User: The target is a TonB C-terminal domain-containing protein.

Target sequence: MPADEEKMGLTKREMIMVAETHRGNYTVWIKATENGFWKVEIHLDGQGRVYDIETTRRVTKGWRNLSDAILFAQENCKYFKSIFIEIGEWVLTTRE

Starting nanobody, numbered sequentially along the chain: EVQLVESGGGLVQAGGSLRLFCAASGFAVSESYVAWLRQAPGKRREWVALIGPSGLLLHAKSVKDRFTISRDNAKNTVSLQMNSLKPEDTAIYFCAKPKKIQNLEGASWGQGTQVTVSS

Predicted starting complex, target first:
Amino acid sequence: MPADEEKMGLTKREMIMVAETHRGNYTVWIKATENGFWKVEIHLDGQGRVYDIETTRRVTKGWRNLSDAILFAQENCKYFKSIFIEIGEWVLTTRE
Amino acid sequence: EVQLVESGGGLVQAGGSLRLFCAASGFAVSESYVAWLRQAPGKRREWVALIGPSGLLLHAKSVKDRFTISRDNAKNTVSLQMNSLKPEDTAIYFCAKPKKIQNLEGASWGQGTQVTVSS
């Protein structure tokens, strides 16, 4: 089951709008999926709301390379608080 | 064949600094993901930092303000600058070349270098 947070899907365009609306008040999470790709989540402060990034056909968008997922987030989510990368039980982050 | 050799470990007082080096052969550090991990006695191995082929720099949240991963492509080395060291940083530090960064299966490892931080 999805987490108890209200998890919703966003296209790239929708993600950009959400990121702009919540400047400085969200974090980006990049997580490995079960099928070996990386996915991007937007986590809004204070509300527990989590957005998955989806294609225009409403399937979770996956990146084969971690660097591509990070670049996507950096290019399209300009005012994030942090980018976190989940590798197993460990969390890595970019420098400020 | 891929080989990784760590150096630069030692004993240091809390608040001090050390720089670790990882000499790589058999692959170009400029074209690969290279990681530092550490393992304290009785604890699981943990990620410390990762450098990627496009210059991506990632650090564990607990060390991001104190440790810096870097590389020297001409010497084919990866380094870890460790500042403001704390006793909790005491561990064997390993340089690794992951096969897939999602997990460490099939990764190439160095022998490790001991870092001991006294109070």

All structures, and all verdicts on whether a swap helps, harms or preserves binding, are computed rather than measured.

The first trial is I101K, in the binder's CDR3. How does it alter the interaction with the target?

Advisor: I101 rests against target W38 and L66. The predicted interaction is greatly diminished, and no reliable bound structure emerges. Lysine probably brings a charge onto a nonpolar patch that cannot compensate for it. The starting design remains the current lead.

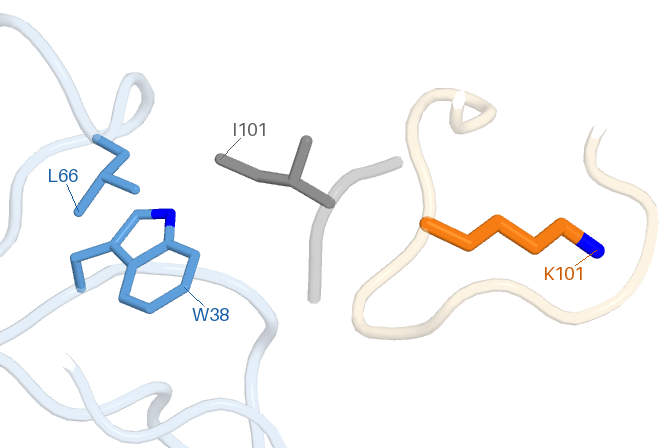
I101K laid onto the earlier pose, with the old side chain gray, the new one orange, and target W38 and L66 blue. Here and below, any dashes link polar atoms that lie close in one sampled model; some don't hold up in repeat predictions, and the text doesn't count them.

User: True or false: combining Y33V in CDR1 with L50F and L56F in CDR2 gives looser binding than the current lead.

Advisor: Y33 hydrogen-bonds to target S67, while L50 and L56 touch target L92 and I70, respectively. True, predicted binding is far weaker. The complex cannot be placed with confidence. Lost hydrogen bonds or crowding by the new rings could be responsible, but the effects cannot be separated.

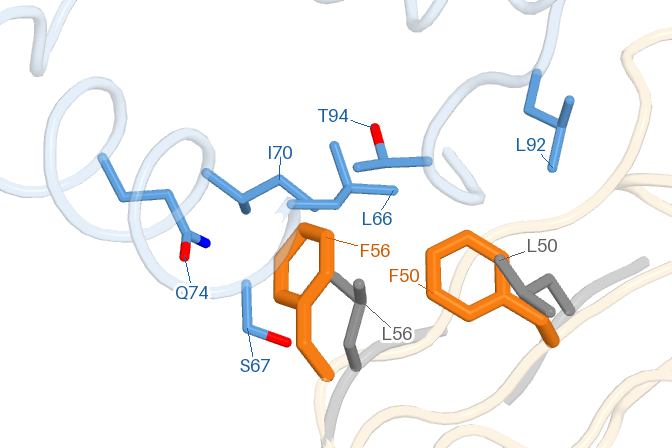
L56F and L50F, with target residues including I70 and L92.

User: Is G52A, in CDR2, expected to increase affinity?

Advisor: G52 has no consistent contact with the target. Yes, an increase is expected, and this variant becomes the current lead. A52 only grazes target S67. Its methyl group may begin to fill a gap, or it may steady a loop that glycine leaves flexible.

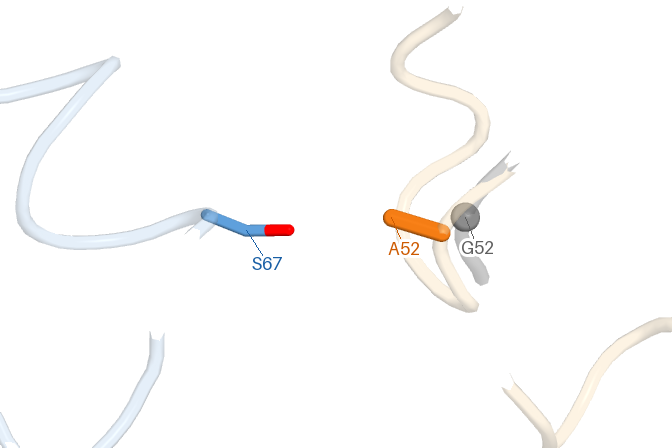
G52A beside target S67.

User: Do A52V and S54Y, both in CDR2, together weaken or strengthen the association?

Advisor: A52 and S54 each just brush target S67. The pair greatly strengthens the modelled association, and both swaps enter the current lead. V52 sits against S67 and I70 on the target helix, whereas Y54 finds no lasting partner. Binder Y33 also gains target L66, and contacts shift around binder L56 and L58. Valine filling space beside the helix is the likelier explanation, although this trial does not isolate it.

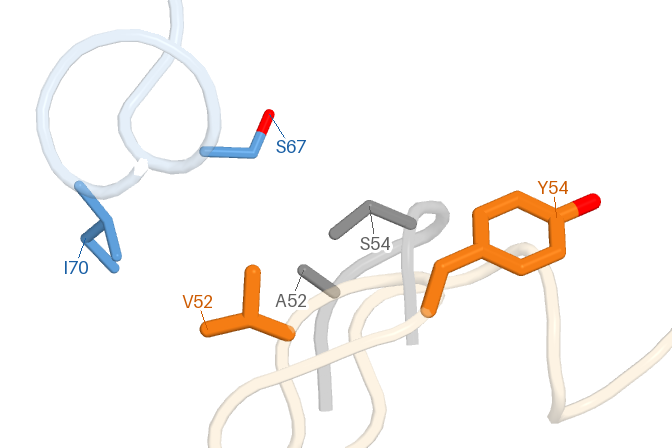
A52V and S54Y, with target S67 and I70.

User: State how Y33I, in CDR1, alters the interaction.

Advisor: Y33 touches target L66 and hydrogen-bonds to the backbone and side chain of target S67. The interaction is predicted to diminish, so the swap is dropped. I33 keeps the L66 contact but cannot form those bonds, a plausible cost. Binder Y54 and L56 gain contacts along the target helix, while binder V52 loses target S67 and binder K61 loses target V91.

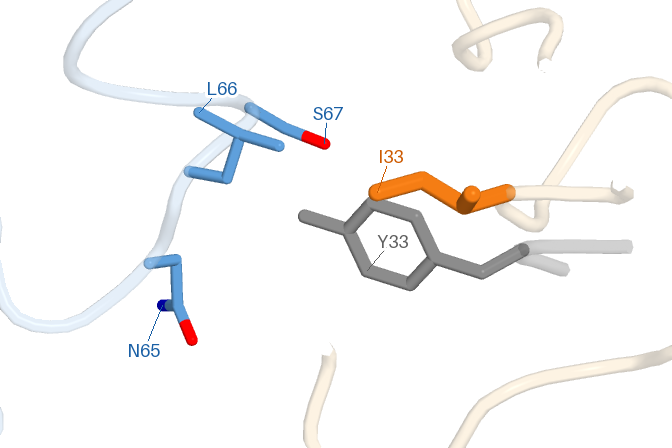
Y33I, with target N65, L66 and S67.

User: True or false: L58F in CDR2 plus I101W in CDR3 binds less tightly than the current lead.

Advisor: L58 lies on target strand residues I85, L92 and T93, and I101 on target W38, L66 and I87. True, computed binding is much weaker, with no trustworthy arrangement of the complex. Both swaps keep hydrophobic character but add bulk, so either ring, or both, may be too large.

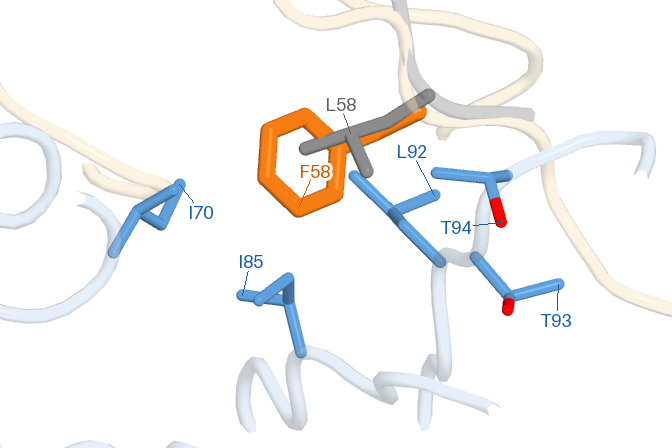
L58F laid onto the earlier pose, with target residues including I85, L92 and T93.

User: Should Y33I, Y54S and L58V together increase affinity?

Advisor: Y33 engages target L66 and S67, Y54 has no stable contact, and L58 meets target I85, L92 and T93. No, little change is expected, and the current lead stays. I33 retains target L66, S54 hydrogen-bonds to target Q74, and V58 keeps leucine's partners while adding target T94. Since Y33I alone is unfavorable, the other swaps appear to compensate, perhaps through the serine's hydrogen bond.

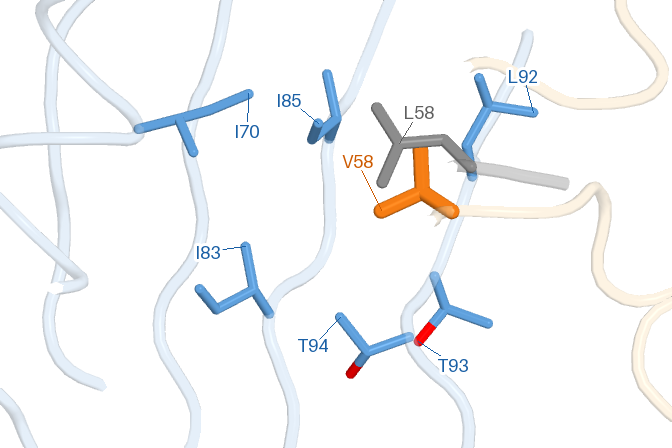
L58V, with target residues including I85, L92, T93 and T94.

User: Does combining Y33I and Y54S with I101V weaken or strengthen the association?

Advisor: Y33 again engages target L66 and S67, Y54 lacks a steady partner, and I101 touches target W38, L66 and I87. The combination strengthens the predicted association, and all three swaps join the current lead. I33 contacts target L66, S54 bonds to target Q74, and V101 keeps all of isoleucine's partners. The previous trial shares the first two swaps, which suggests that the smaller valine fits this nonpolar patch more comfortably.

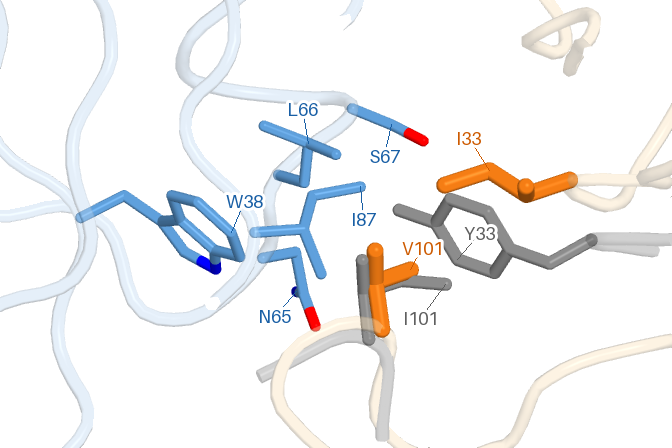
I101V and Y33I, with target W38, N65, L66, S67 and I87.

User: How does L50F, in CDR2, alter the interaction?

Advisor: L50 leans on target L92. The modelled interaction is essentially unaltered, so leucine stays. F50 reaches target L66 and I85 as well as L92, but the wider contact brings no evident gain. Its tolerance here hints that L50F is not the main problem in the earlier combination with Y33V and L56F, though the surrounding binder differs.

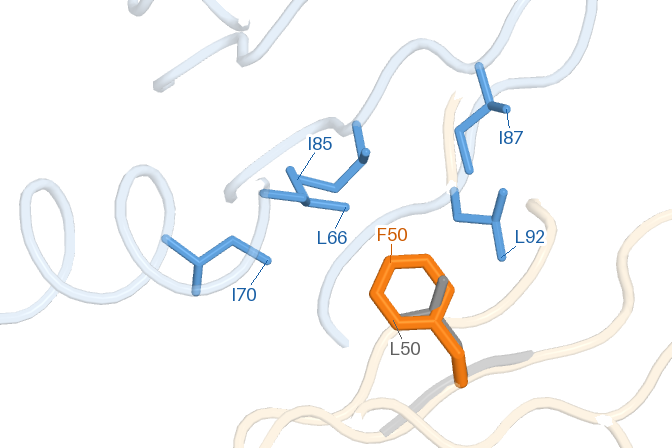
L50F, with target residues including L66, I85 and L92.

User: True or false: the CDR2 pair L58I and H59Y loosens binding relative to the current lead.

Advisor: L58 covers target I85, L92, T93 and T94, and H59 forms a backbone-to-backbone hydrogen bond with target T93. False; predicted binding is roughly equal, and neither swap is kept. I58 loses target T94, and binder L50 loses target L92. Y59 adds contact with target R95 and preserves the backbone bond, presumably because that bond needs no particular side chain.

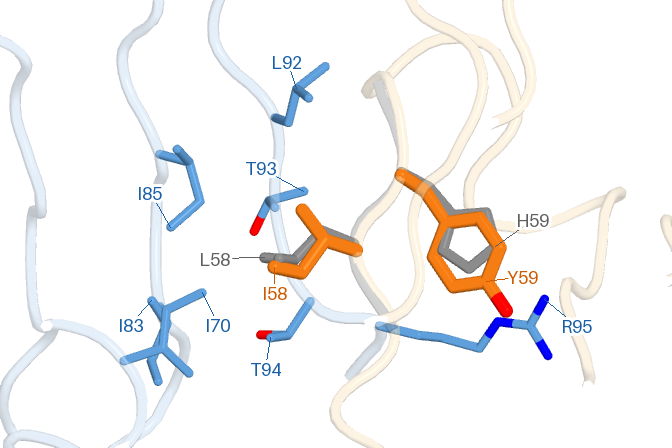
L58I and H59Y, with target residues including I85, T93, T94 and R95.

User: Are V52Y and L56V in CDR2, together with V101L in CDR3, expected to raise affinity?

Advisor: V52 touches target I70, L56 spans target I70, Q74 and T94, and V101 meets target W38, L66 and I87. No; a large decrease is expected. There is no dependable bound structure to interpret. Tyrosine might crowd the target helix, V56 might fall short of its partners, or L101 might fit poorly.

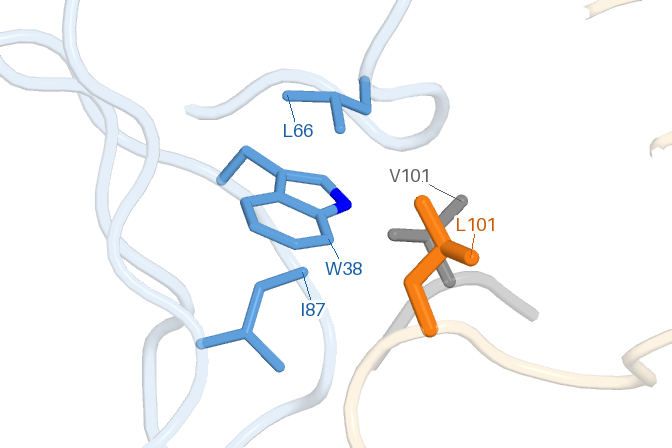
V101L, with target W38, L66 and I87.

User: Does L58I with V101I weaken or strengthen the association?

Advisor: L58 contacts target I85, L92, T93 and T94, and V101 contacts target W38, L66 and I87. The pair weakens the computed association. I58 gives up target T94 and binder L56 loses target I70, while I101 keeps valine's partners. Because L58I is tolerated alongside H59Y, the extra bulk at 101 is a reasonable suspect, though unproven.

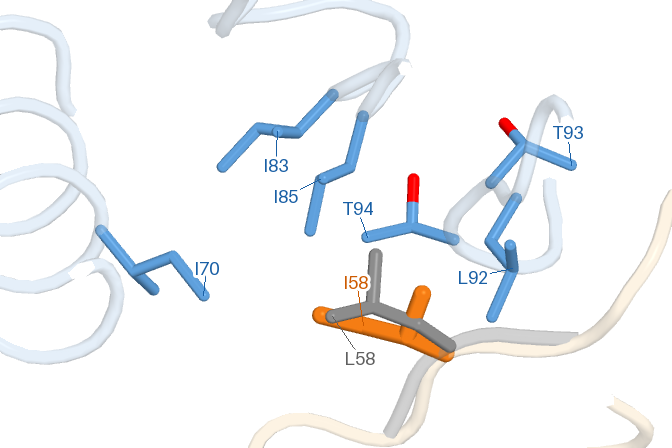
L58I, with target residues including I70, I85, L92 and T94.

User: State how L58V alone alters the interaction.

Advisor: L58 lies across target I85, L92, T93 and T94. The swap leaves the predicted interaction about the same and is not carried forward. V58 reaches the same residues, so a shorter aliphatic side chain seems sufficient. This variant differs from the earlier Y33I, Y54S and L58V combination only by valine at 101, and it matches a stronger lead, which supports a benefit from I101V.

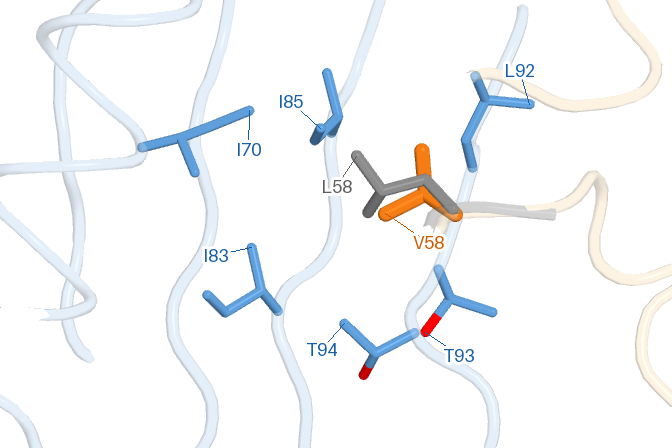
L58V among target I70, I83, I85, L92, T93 and T94.

User: True or false: the V52F variant binds less tightly than the current lead.

Advisor: V52 rests on I70 of the target helix. True, it is predicted to bind less tightly. F52 contacts target L66 and S67 instead. Binder I33 loses target L66, binder L50 loses target L92, and binder S54 no longer bonds to target Q74. Despite some gains elsewhere, the ring appears to displace its neighbors.

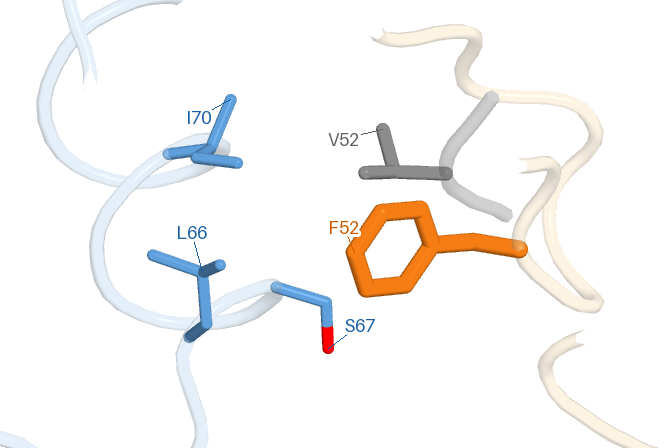
V52F, with target L66, S67 and I70.

User: Is V52L expected to increase affinity?

Advisor: V52's partner is again target I70. No; a large decrease is expected. L52 still touches I70, but binder I33 loses target L66 and binder S54 loses its bond to target Q74. The same losses occur with phenylalanine, suggesting that side chains larger than valine disturb the fit along the helix. The contacts do not explain why leucine fares worse than phenylalanine.

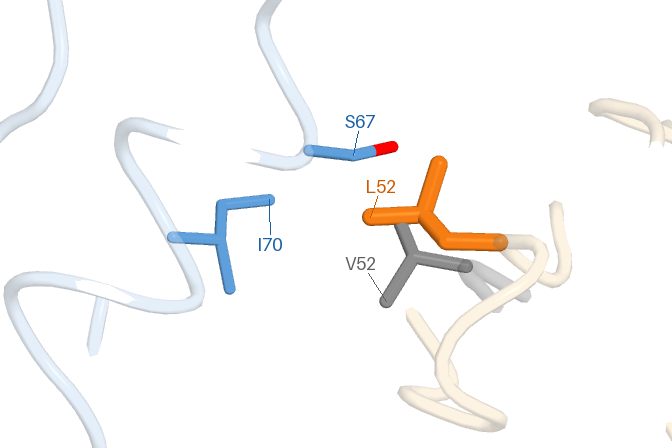
V52L, with target S67 and I70.

User: Does L57I, in CDR2, weaken or strengthen the association?

Advisor: L57 only skims target T93, T94 and R95. In the predictions it does neither, and the current lead stands. I57 remains in glancing contact with target T93 and T94, so this side chain is probably too peripheral for its branching to matter.

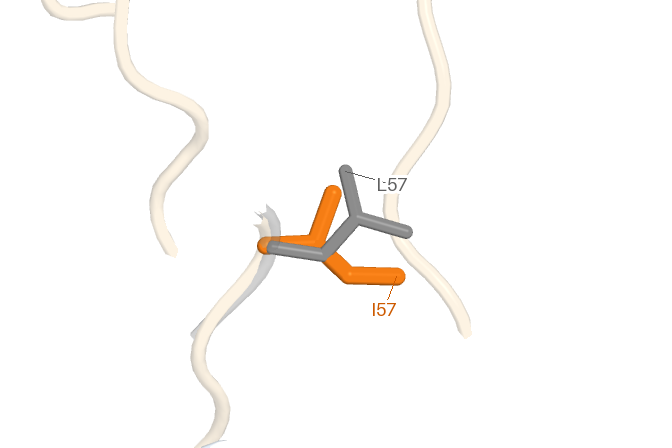
L57I, with no target residue near enough to be drawn.

User: How do L58I, V101I and the CDR3 swap Q102F together alter the interaction?

Advisor: L58 covers target I85 and L92 through T94, and V101 meets target W38, L66 and I87. Q102 lies against target W38 and hydrogen-bonds to the backbone of target G36. The modelled interaction is sharply diminished. F102 moves to target L66, I87 and L92, I101 keeps only target L66, and I58 only target I85 and L92. Binder W47 loses target I87 and L92. The drop exceeds that for L58I with V101I, so Q102F likely adds harm by removing a polar anchor and intruding on W47's site.

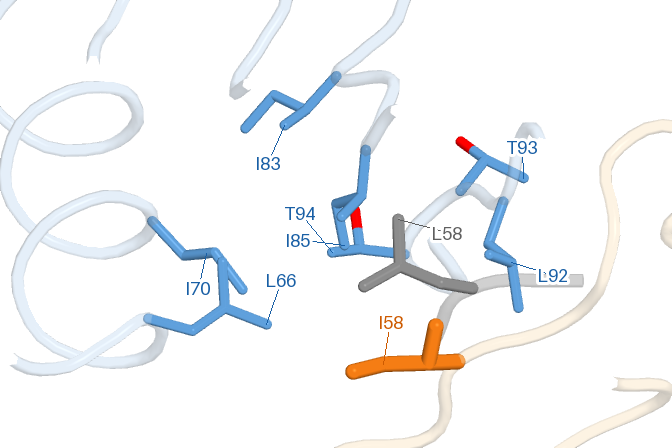
L58I, with target residues including I85, L92, T93 and T94.

User: True or false: V101H binds less tightly than the current lead.

Advisor: V101 nestles among target W38, L66 and I87. True, weaker binding is predicted. H101 leaves that patch, touching target R64 and hydrogen-bonding to the backbones of target G36 and R64. Binder Q102 loses target G36 and W38, and binder L56 loses target I70. The new bonds apparently do not repay the lost nonpolar contact and the displaced glutamine.

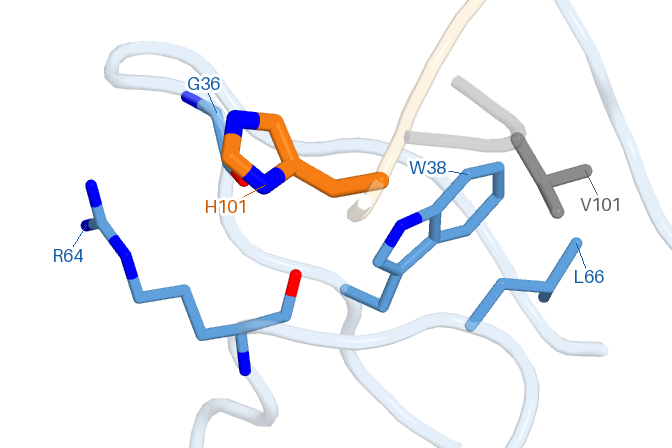
V101H, with the old binder laid onto the new pose, beside target G36, W38, R64 and L66.

User: Which design is best overall?

Advisor: It is the lead formed by Y33I, Y54S and I101V. Its net changes from the start are Y33I, G52V and I101V, since position 54 returns to serine. It has a confidently modelled interface and is predicted to bind far better than the start.

Final sequence: EVQLVESGGGLVQAGGSLRLFCAASGFAVSESIVAWLRQAPGKRREWVALIVPSGLLLHAKSVKDRFTISRDNAKNTVSLQMNSLKPEDTAIYFCAKPKKVQNLEGASWGQGTQVTVSS

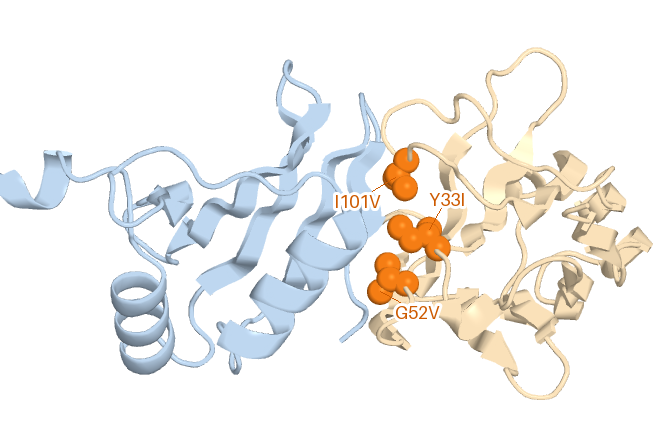
The whole final complex, with the target pale blue, the binder pale orange, and side chains that differ from the start as orange spheres.

User: What does this target want from a binder?

Advisor: The predictions favor compact nonpolar side chains on the target's helix and strands, edged by polar contacts. Valine is preferred at binder 52, against target I70, and at binder 101, against target W38, L66 and I87. Beside them, binder S54 bonds to target Q74 and binder Q102 to the target G36 backbone. Binder I33 covers target L66, but is favored only in combination with other swaps.

Binder L56 and L58 extend the nonpolar surface, and the backbone of binder H59 pairs with target T93. In the framework, which no trial varies, W47 covers target I87, W90 and L92, and R44 forms a salt bridge with target E89. The binder tolerates F50, I57 or V58 without predicted gain.

The predictions disfavor leucine or aromatic rings at binder 52, lysine or histidine at 101, and probably phenylalanine at 102. Combinations placing leucine or tryptophan at 101 also fare poorly. Overall, they favor a close fit that preserves neighboring contacts over added bulk.